# Editing a minibinder against Cas2

The target is Cas2, a CRISPR-associated endoribonuclease. The site is an exposed strand edge and the surface beside it, flanked by helices and a loop.

Target sequence: MMSGLNVYIVSYDISDQKRLYAVHKTMKGYGDPLHYSVFRCHLSSKGKVELVAALTNIIKHDDDRVMIIHLGPLRGEADRRIEYLGVHPKVNNQSAIIL

Starting binder, 94 residues: EKRKKKISISIRAIPLKKGISLYVANVTIKDKKTGETETFVFEMLLGSSDDKAVNFLLFAAMLFLLFTVDFSEEDLEEFARQFRRAFRRARARQ

Modelled complex:
């Protein structure tokens, strides 16, 4: 069990191309893309705080927006909610590797 | 379509740096038929003056909930009303 990890979906709306690229690059260090501006992240509480701080340093107030959806602990209700959104591939790849 | 859910929403704002706040929405949904309860947390990084943000947040939250919870049309309308009210209140307290 990956104790202390939660699943987050992070979606963002960034109006400037340079900031958009920087946000995307940052997100690739924290999770896996579902779309260019939508990521699935497995983060501890500390990791989530670090992500928020990193994004806050990039985005411009009143121009940019980030939504973070907390799905719950890894291997719990979050797995069911991920399935309903049709976001299977990256979880399945990790599970398949463990076989 | 009758309302199937009892919806409760609270939103608080945490000021951060550079005119940005973290809004934390706690959404509790109770199924009226079964009594079962689910809680969802939506966190939103926004400018403290961003008046257009509520539409982005509401659309994203509604889309997620529509695929996760069996909302009727009346449930969605009630969610939207409560979400906008909670957001307005959180913003006014800043």
């Amino acid at each position: 069990m990956m104790s202390g990890l939660n699943v987050y979906i992070v979606s963002y709306d960034i109006s400037d191309q340079k900031r958009l690229y920087a946000v995307h690059k940052t997100m690739k260090g924290y999770g896996d893309p579902l779309h260019y501006s939508v990521f699935r992240c497995h983060l501890s509480s500390k990791g989530k705080v670090e992500l928020v701080a990193a994004l806050t340093n990039i985005i411009k107030h009143d121009d940019d927006r980030v939504m973070i959806i907390h799905l719950g602990p890894l291997r719990g209700e979050a797995d069911r909610r991920i399935e309903y959104l049709g976001v299977h591939p990256k979880v399945n790849n990790q599970s398949a590797i463990i076989l | 379509e009758k309302r199937k859910k009892k919806i409760s929403i609270s939103i608080r704002a945490i000021p951060l740096k550079k005119g940005i706040s973290l809004y934390v929405a706690n959404v509790t949904i109770k199924d009226k038929k079964t009594g079962e309860t689910e809680t969802f947390v939506f966190e939103m990084l926004l400018g403290s003056s961003d008046d257009k943000a509520v539409n982005f947040l509401l659309f994203a939250a509604m889309l997620f909930l529509l695929f996760t919870v069996d909302f009727s049309e009346e449930d969605l309308e009630e969610f939207a009303r409560q979400f906008r009210r909670a957001f307005r209140r959180a913003r006014a307290r800043q």

The binder's third strand pairs with the target strand running from R65 to L71, with backbone hydrogen bonds to target V66, I68 and H70. The binder's first helix lies alongside, over target M67 and I69. All structures and binding effects described here are computed, and none has been measured. Each design is compared with the baseline, the best design up to that point.

## F64W

Binder F64, in the helix, packs against target I69, L71 and L85. With tryptophan there, the design comes out behind in the prediction. W64 keeps I69 and L71 but loses L85, and binder D50 and A53 lose packing farther away. The larger ring may shift the helix.

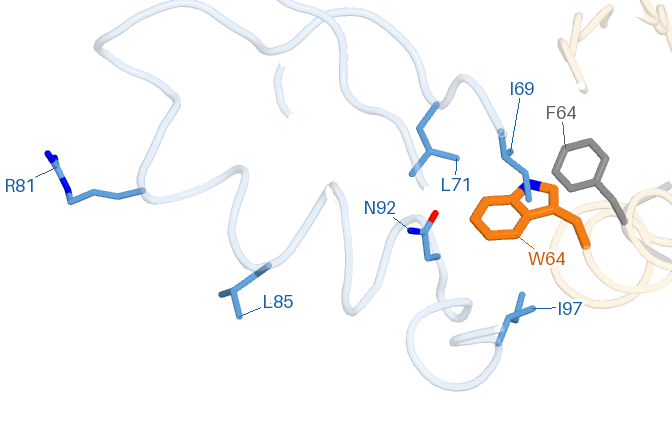
F64W near target I69, L71 and L85, with the old side chain gray, the new one orange and target residues blue. Dashes in these pictures mark polar contacts in a single prediction; the description keeps to bonds found in a majority of the models.

## F56Y+F67L

In the binder helix, F56 lies against target Y12, D13, R65 and M67, while F67 grazes target L85. The pair is predicted to be tolerated, with no clear gain, and the baseline stays. Y56 retains only R65, but L67 now packs on L85 and binder T68 reaches target Y84. The gains may offset the losses.

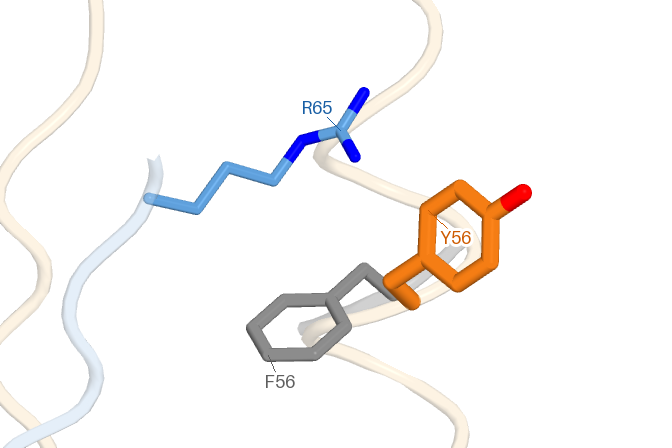
F56Y beside target R65, with the old binder laid onto the new pose.

## E43I

Binder E43, on the pairing strand, forms a salt bridge with target K48 and a backbone hydrogen bond with I68. The modelled interface deteriorates sharply. Isoleucine keeps the backbone bond and adds packing on I68, but cannot make the salt bridge. The charge pair appears to be worth much more than the added nonpolar contact.

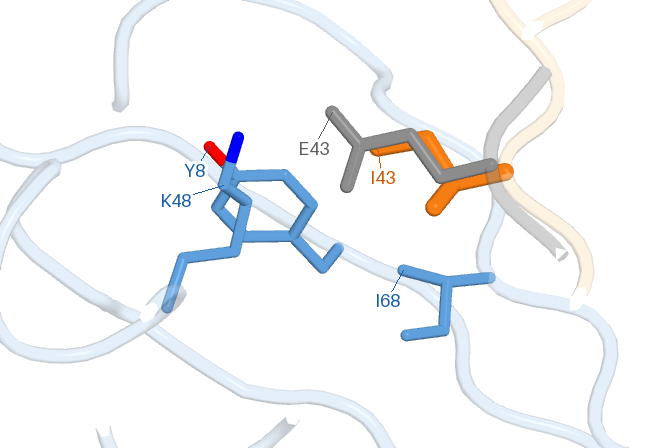
E43I with target Y8, K48 and I68.

## K52L+A61S

Binder K52, in a loop, only brushes target R65, and helical A61 does the same to target M67. Together the edits are computed to be unfavorable. L52 remains marginal, S61 has no steady contact, and binder F42, D50 and A53 lose packing. Either edit could be disturbing its neighbors.

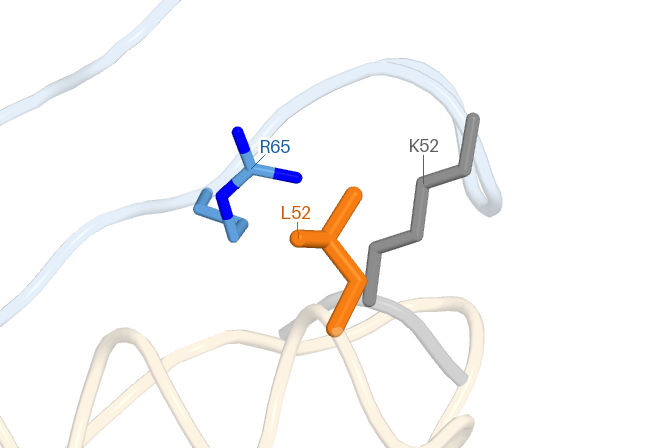
K52L beside target R65.

## K18Q

From a binder loop, K18 hydrogen bonds to the backbone of target N57. Glutamine leaves the prediction about level, and the edit is not kept. Q18 just touches target H61, while binder K17 picks up a hydrogen bond to N57, perhaps standing in for the lost one.

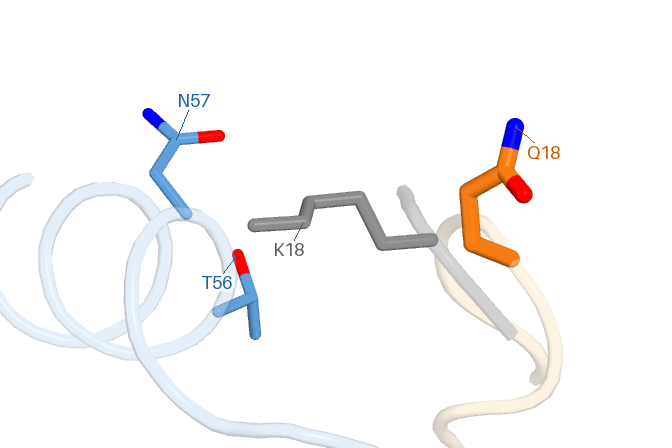
K18Q near target T56 and N57.

## E38Y+F40D

Both positions are on the binder's pairing strand: E38 forms a salt bridge with target R81, and F40 lightly touches it. This design falls behind in the prediction. Y38 hydrogen bonds to R81 and D40 takes over the salt bridge, but binder F42, D50 and F56 each lose some packing. Satisfying the arginine does not seem to cover those losses.

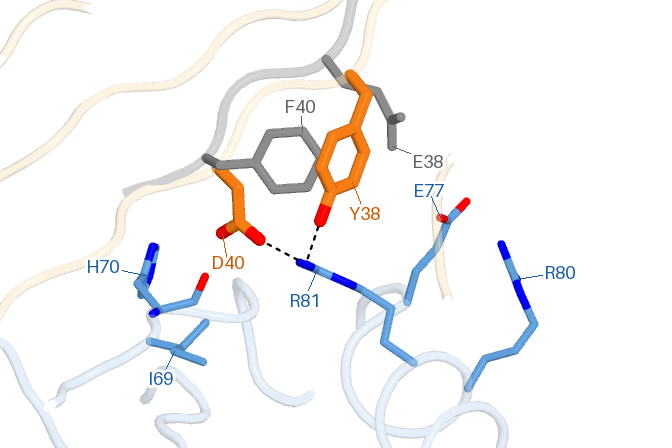
E38Y+F40D with target E77, R80 and R81.

## L45A+F64W

Binder L45 packs against target V52, L55 and V66 and pairs with the V66 backbone, while binder F64 covers target I69, L71 and L85. The combination is predicted to be severely damaging, and the binder has no reliable placement. F64W alone was milder, which suggests that removing the leucine from its hydrophobic cleft adds much of the harm.

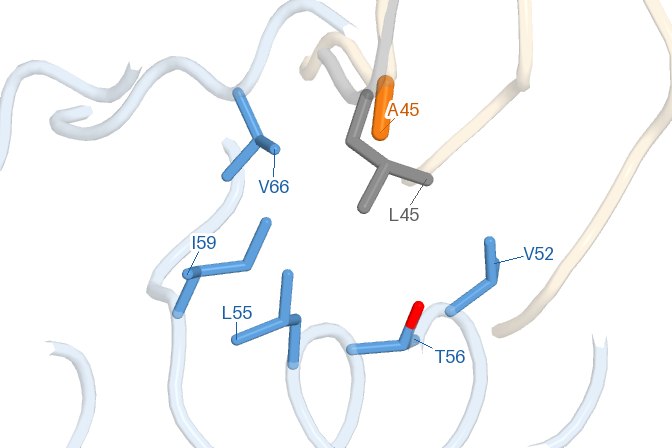
L45A among target V52, L55 and V66.

## F40H+T68D

Binder F40 grazes target R81, and T68, in the binder helix, packs against it. The design comes out far behind in the prediction. Its position on the target is uncertain, so there are no new contacts to read. An aspartate near an arginine looks attractive, but making both positions more polar may disrupt packing between the binder's strand and helix.

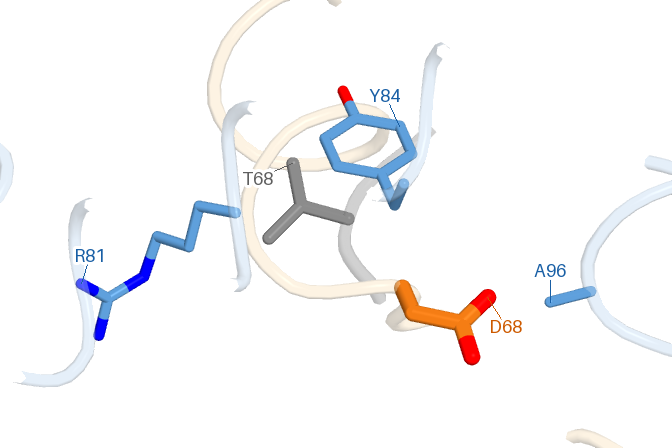
T68D near target R81 and Y84.

## F40Q+F42H

Along the pairing strand, binder F40 is at the edge of target R81, and F42 rests on target M67 and I69. These edits are computed to be strongly unfavorable, and no dependable pose emerges. Polar side chains probably cover this nonpolar patch poorly, though the two effects cannot be separated.

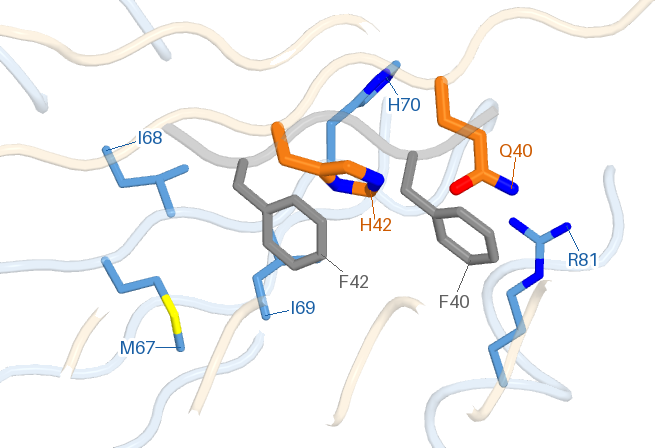
F40Q+F42H with target M67, I69 and R81.

## F56W

Binder F56 spans target Y12, D13, R65 and M67. With tryptophan, the modelled interface improves, and this becomes the baseline. W56 keeps those partners and adds target S11 and V66, while binder F67 gains packing on target Y84. The broader ring probably fills this surface across the target strands more completely.

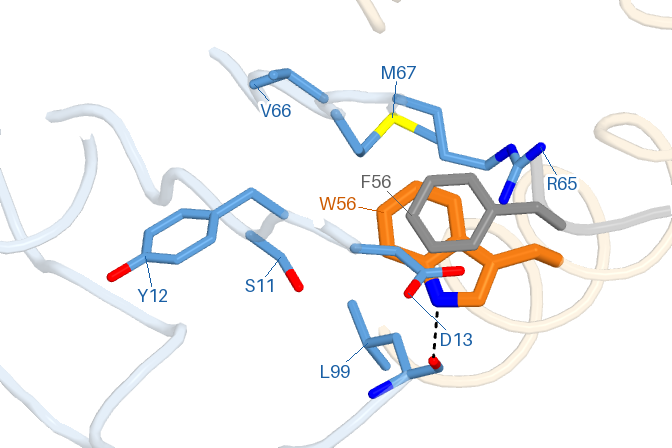
F56W with target S11, Y12, D13, R65, V66 and M67.

## D50N+F67V

Binder D50, in the loop before the helix, contacts target D62 and forms a salt bridge with R65. Binder F67 now packs on target Y84 and L85. The pair is predicted to be damaging. Neutral N50 loses the salt bridge and hardly reaches D62, and the smaller V67 only skims Y84 and L85. Either loss could account for the result.

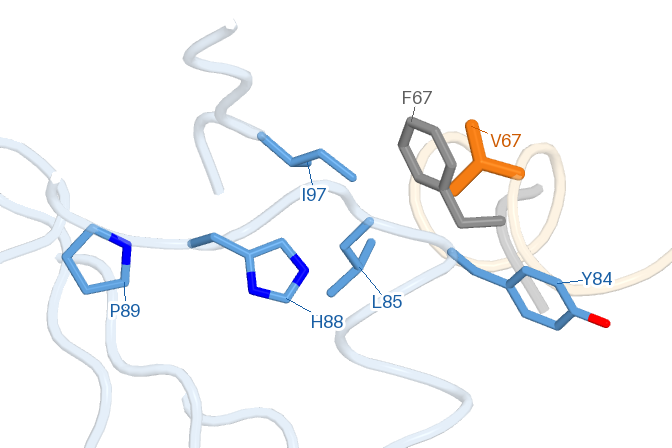
F67V near target Y84 and L85.

## I20L+L63A

Binder I20, on the second strand, packs against target T56, I59 and H61, and helical L63 against target L99. The design comes out ahead in the prediction, and both edits are carried forward. L20 keeps the same partners, and A63 has no steady contact. Binder L46 gains target R65, while binder L16, K18 and L45 each give up an interaction. These contacts do not explain the gain or assign it to either edit.

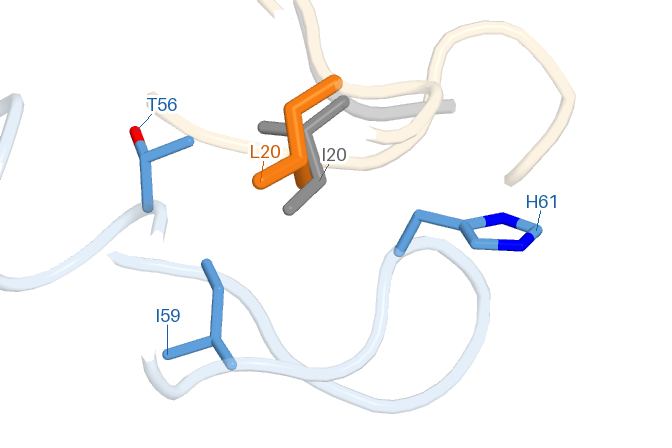
I20L against target T56, I59 and H61.

## W56F

Binder W56 covers target S11, Y12, D13 and R65 through M67. Returning to phenylalanine is computed to be unfavorable, so tryptophan stays. F56 holds most of the patch but misses V66, and binder T68 loses target Y84. The preference for the larger ring thus holds in a second background.

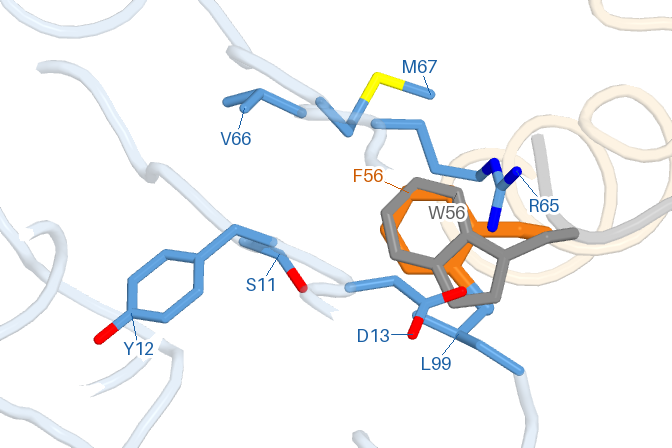
W56F with target S11, Y12, D13, R65, V66 and M67.

## K17T+L57K

Binder K17, on the first strand, barely reaches target T56, whereas helical L57 packs on target M67. The modelled interface deteriorates badly. T17 is still marginal, but K57 makes no steady contact, binder F42 also loses M67, and binder D50 sits close to the like-charged target D62. A charge in the hydrophobic cluster around M67 is the likelier cause, although it is not tested alone.

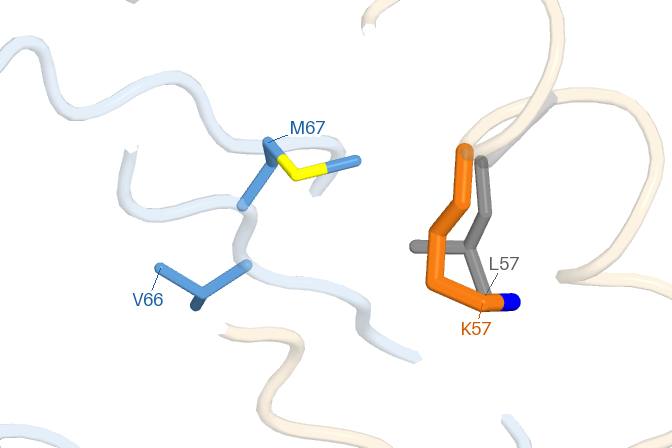
L57K near target V66 and M67.

## E38K

In this baseline, binder E38 forms salt bridges with target R80 and R81 but also lies near the acidic target E77. Reversing the charge is predicted to be tolerated, without enough change to replace the baseline. K38 has no steady partner, and binder F40 and T68 lose packing. The salt bridges may contribute little, being exposed and partly offset by repulsion from E77.

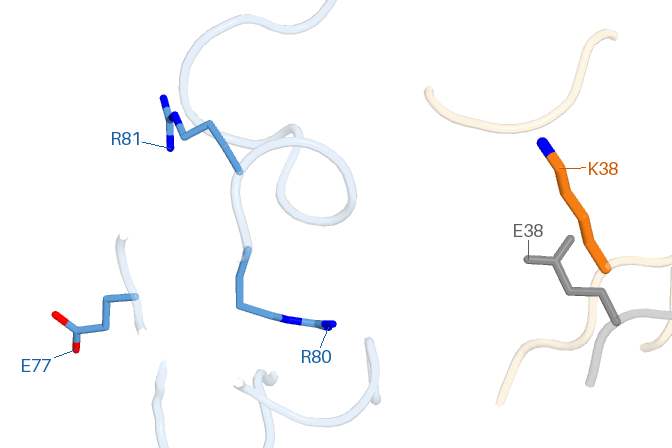
E38K near target E77, R80 and R81.

## E43D+A63K

Binder E43 pairs with target K48 through its side chain and I68 through its backbone, while binder A63 has no steady contact. The edits are predicted to be advantageous, and both enter the baseline. D43 preserves both interactions, K63 stays clear of the target, and binder K52 gains a hydrogen bond to the backbone of target D62. The shorter acid evidently still reaches K48, but which edit brings the gain is unresolved.

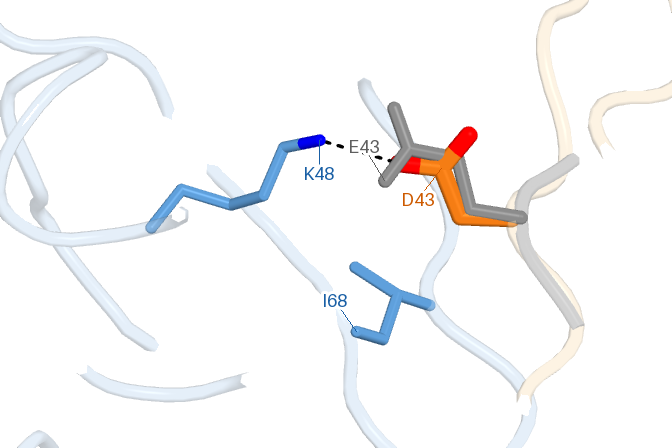
E43D with target K48 and I68.

## G19K+F40W

Binder G19, in a loop, brushes target H61, and binder F40 now packs on target R81. The prediction puts this design behind the baseline. K19 packs on H61 and W40 stays on R81, but binder L46 loses target R65 and binder K52 loses its bond to target D62. The extra bulk may nudge the binder away from those residues.

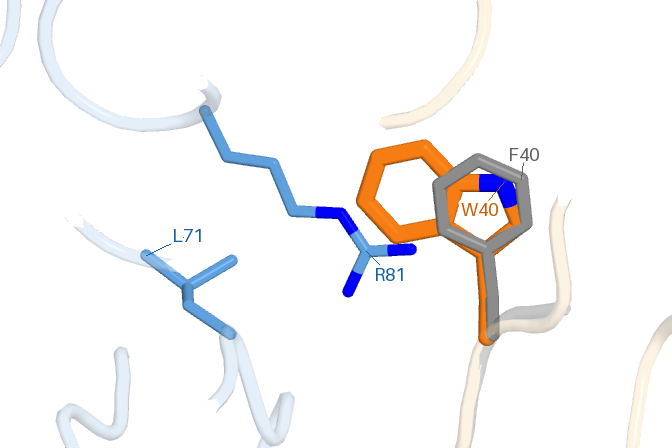
F40W near target L71 and R81.

## I29L+F40W

Binder I29, on the second strand, has no steady target contact, and F40 rests on target R81. This pair is computed to be unfavorable. L29 makes no contact either, W40 keeps R81, and the bond from binder K52 to target D62 disappears again. F40W is common to both setbacks and so is suspect, though it is never tested alone.

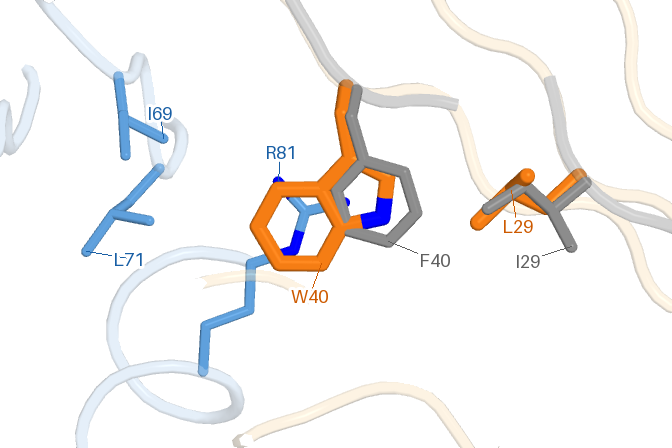
F40W+I29L with target I69, L71 and R81.

## What Cas2 wants from a binder

The best design carries I20L+E43D+F56W+L63K. It comes out far ahead of the start in the prediction, with a confidently modelled interface.

Final binder: EKRKKKISISIRAIPLKKGLSLYVANVTIKDKKTGETETFVFDMLLGSSDDKAVNWLLFAAMKFLLFTVDFSEEDLEEFARQFRRAFRRARARQ

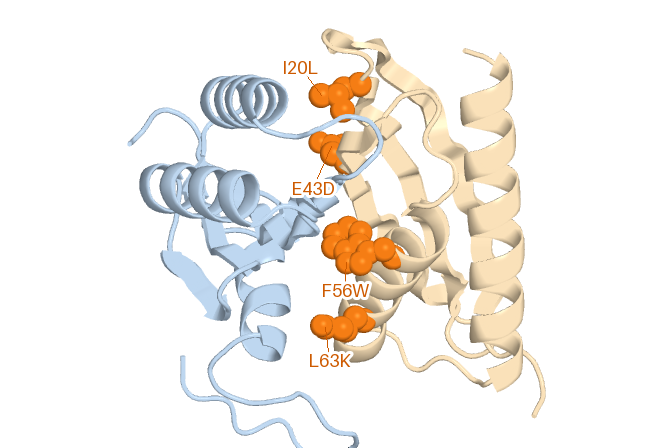
The final complex, with the target pale blue, the binder pale orange and side chains that differ from the start as orange spheres.

The predictions favor a binder strand that pairs through positions 41, 43 and 45 with the backbone of target H70, I68 and V66. Binder position 43 wants an acid facing target K48, and position 45 a leucine-sized hydrophobe against target L55, I59 and V66. Nearby, binder L20 covers target T56, I59 and H61.

Over target M67 and I69, the favored surface is nonpolar, built from binder F42, M44, L57, A60 and F64. Tryptophan is preferred at binder position 56, but phenylalanine at 64 and probably at 40, so added bulk helps only selectively. Binder D50, paired with target R65, is worth retaining, although that evidence comes from a double edit. Binder positions 18, 38 and 63 look more permissive.

The main things to avoid are removing the acid at binder position 43 and shrinking L45. Polar or charged replacements at binder positions 40, 42, 57 and 68 also appear only in designs predicted to be worse, though always alongside another edit.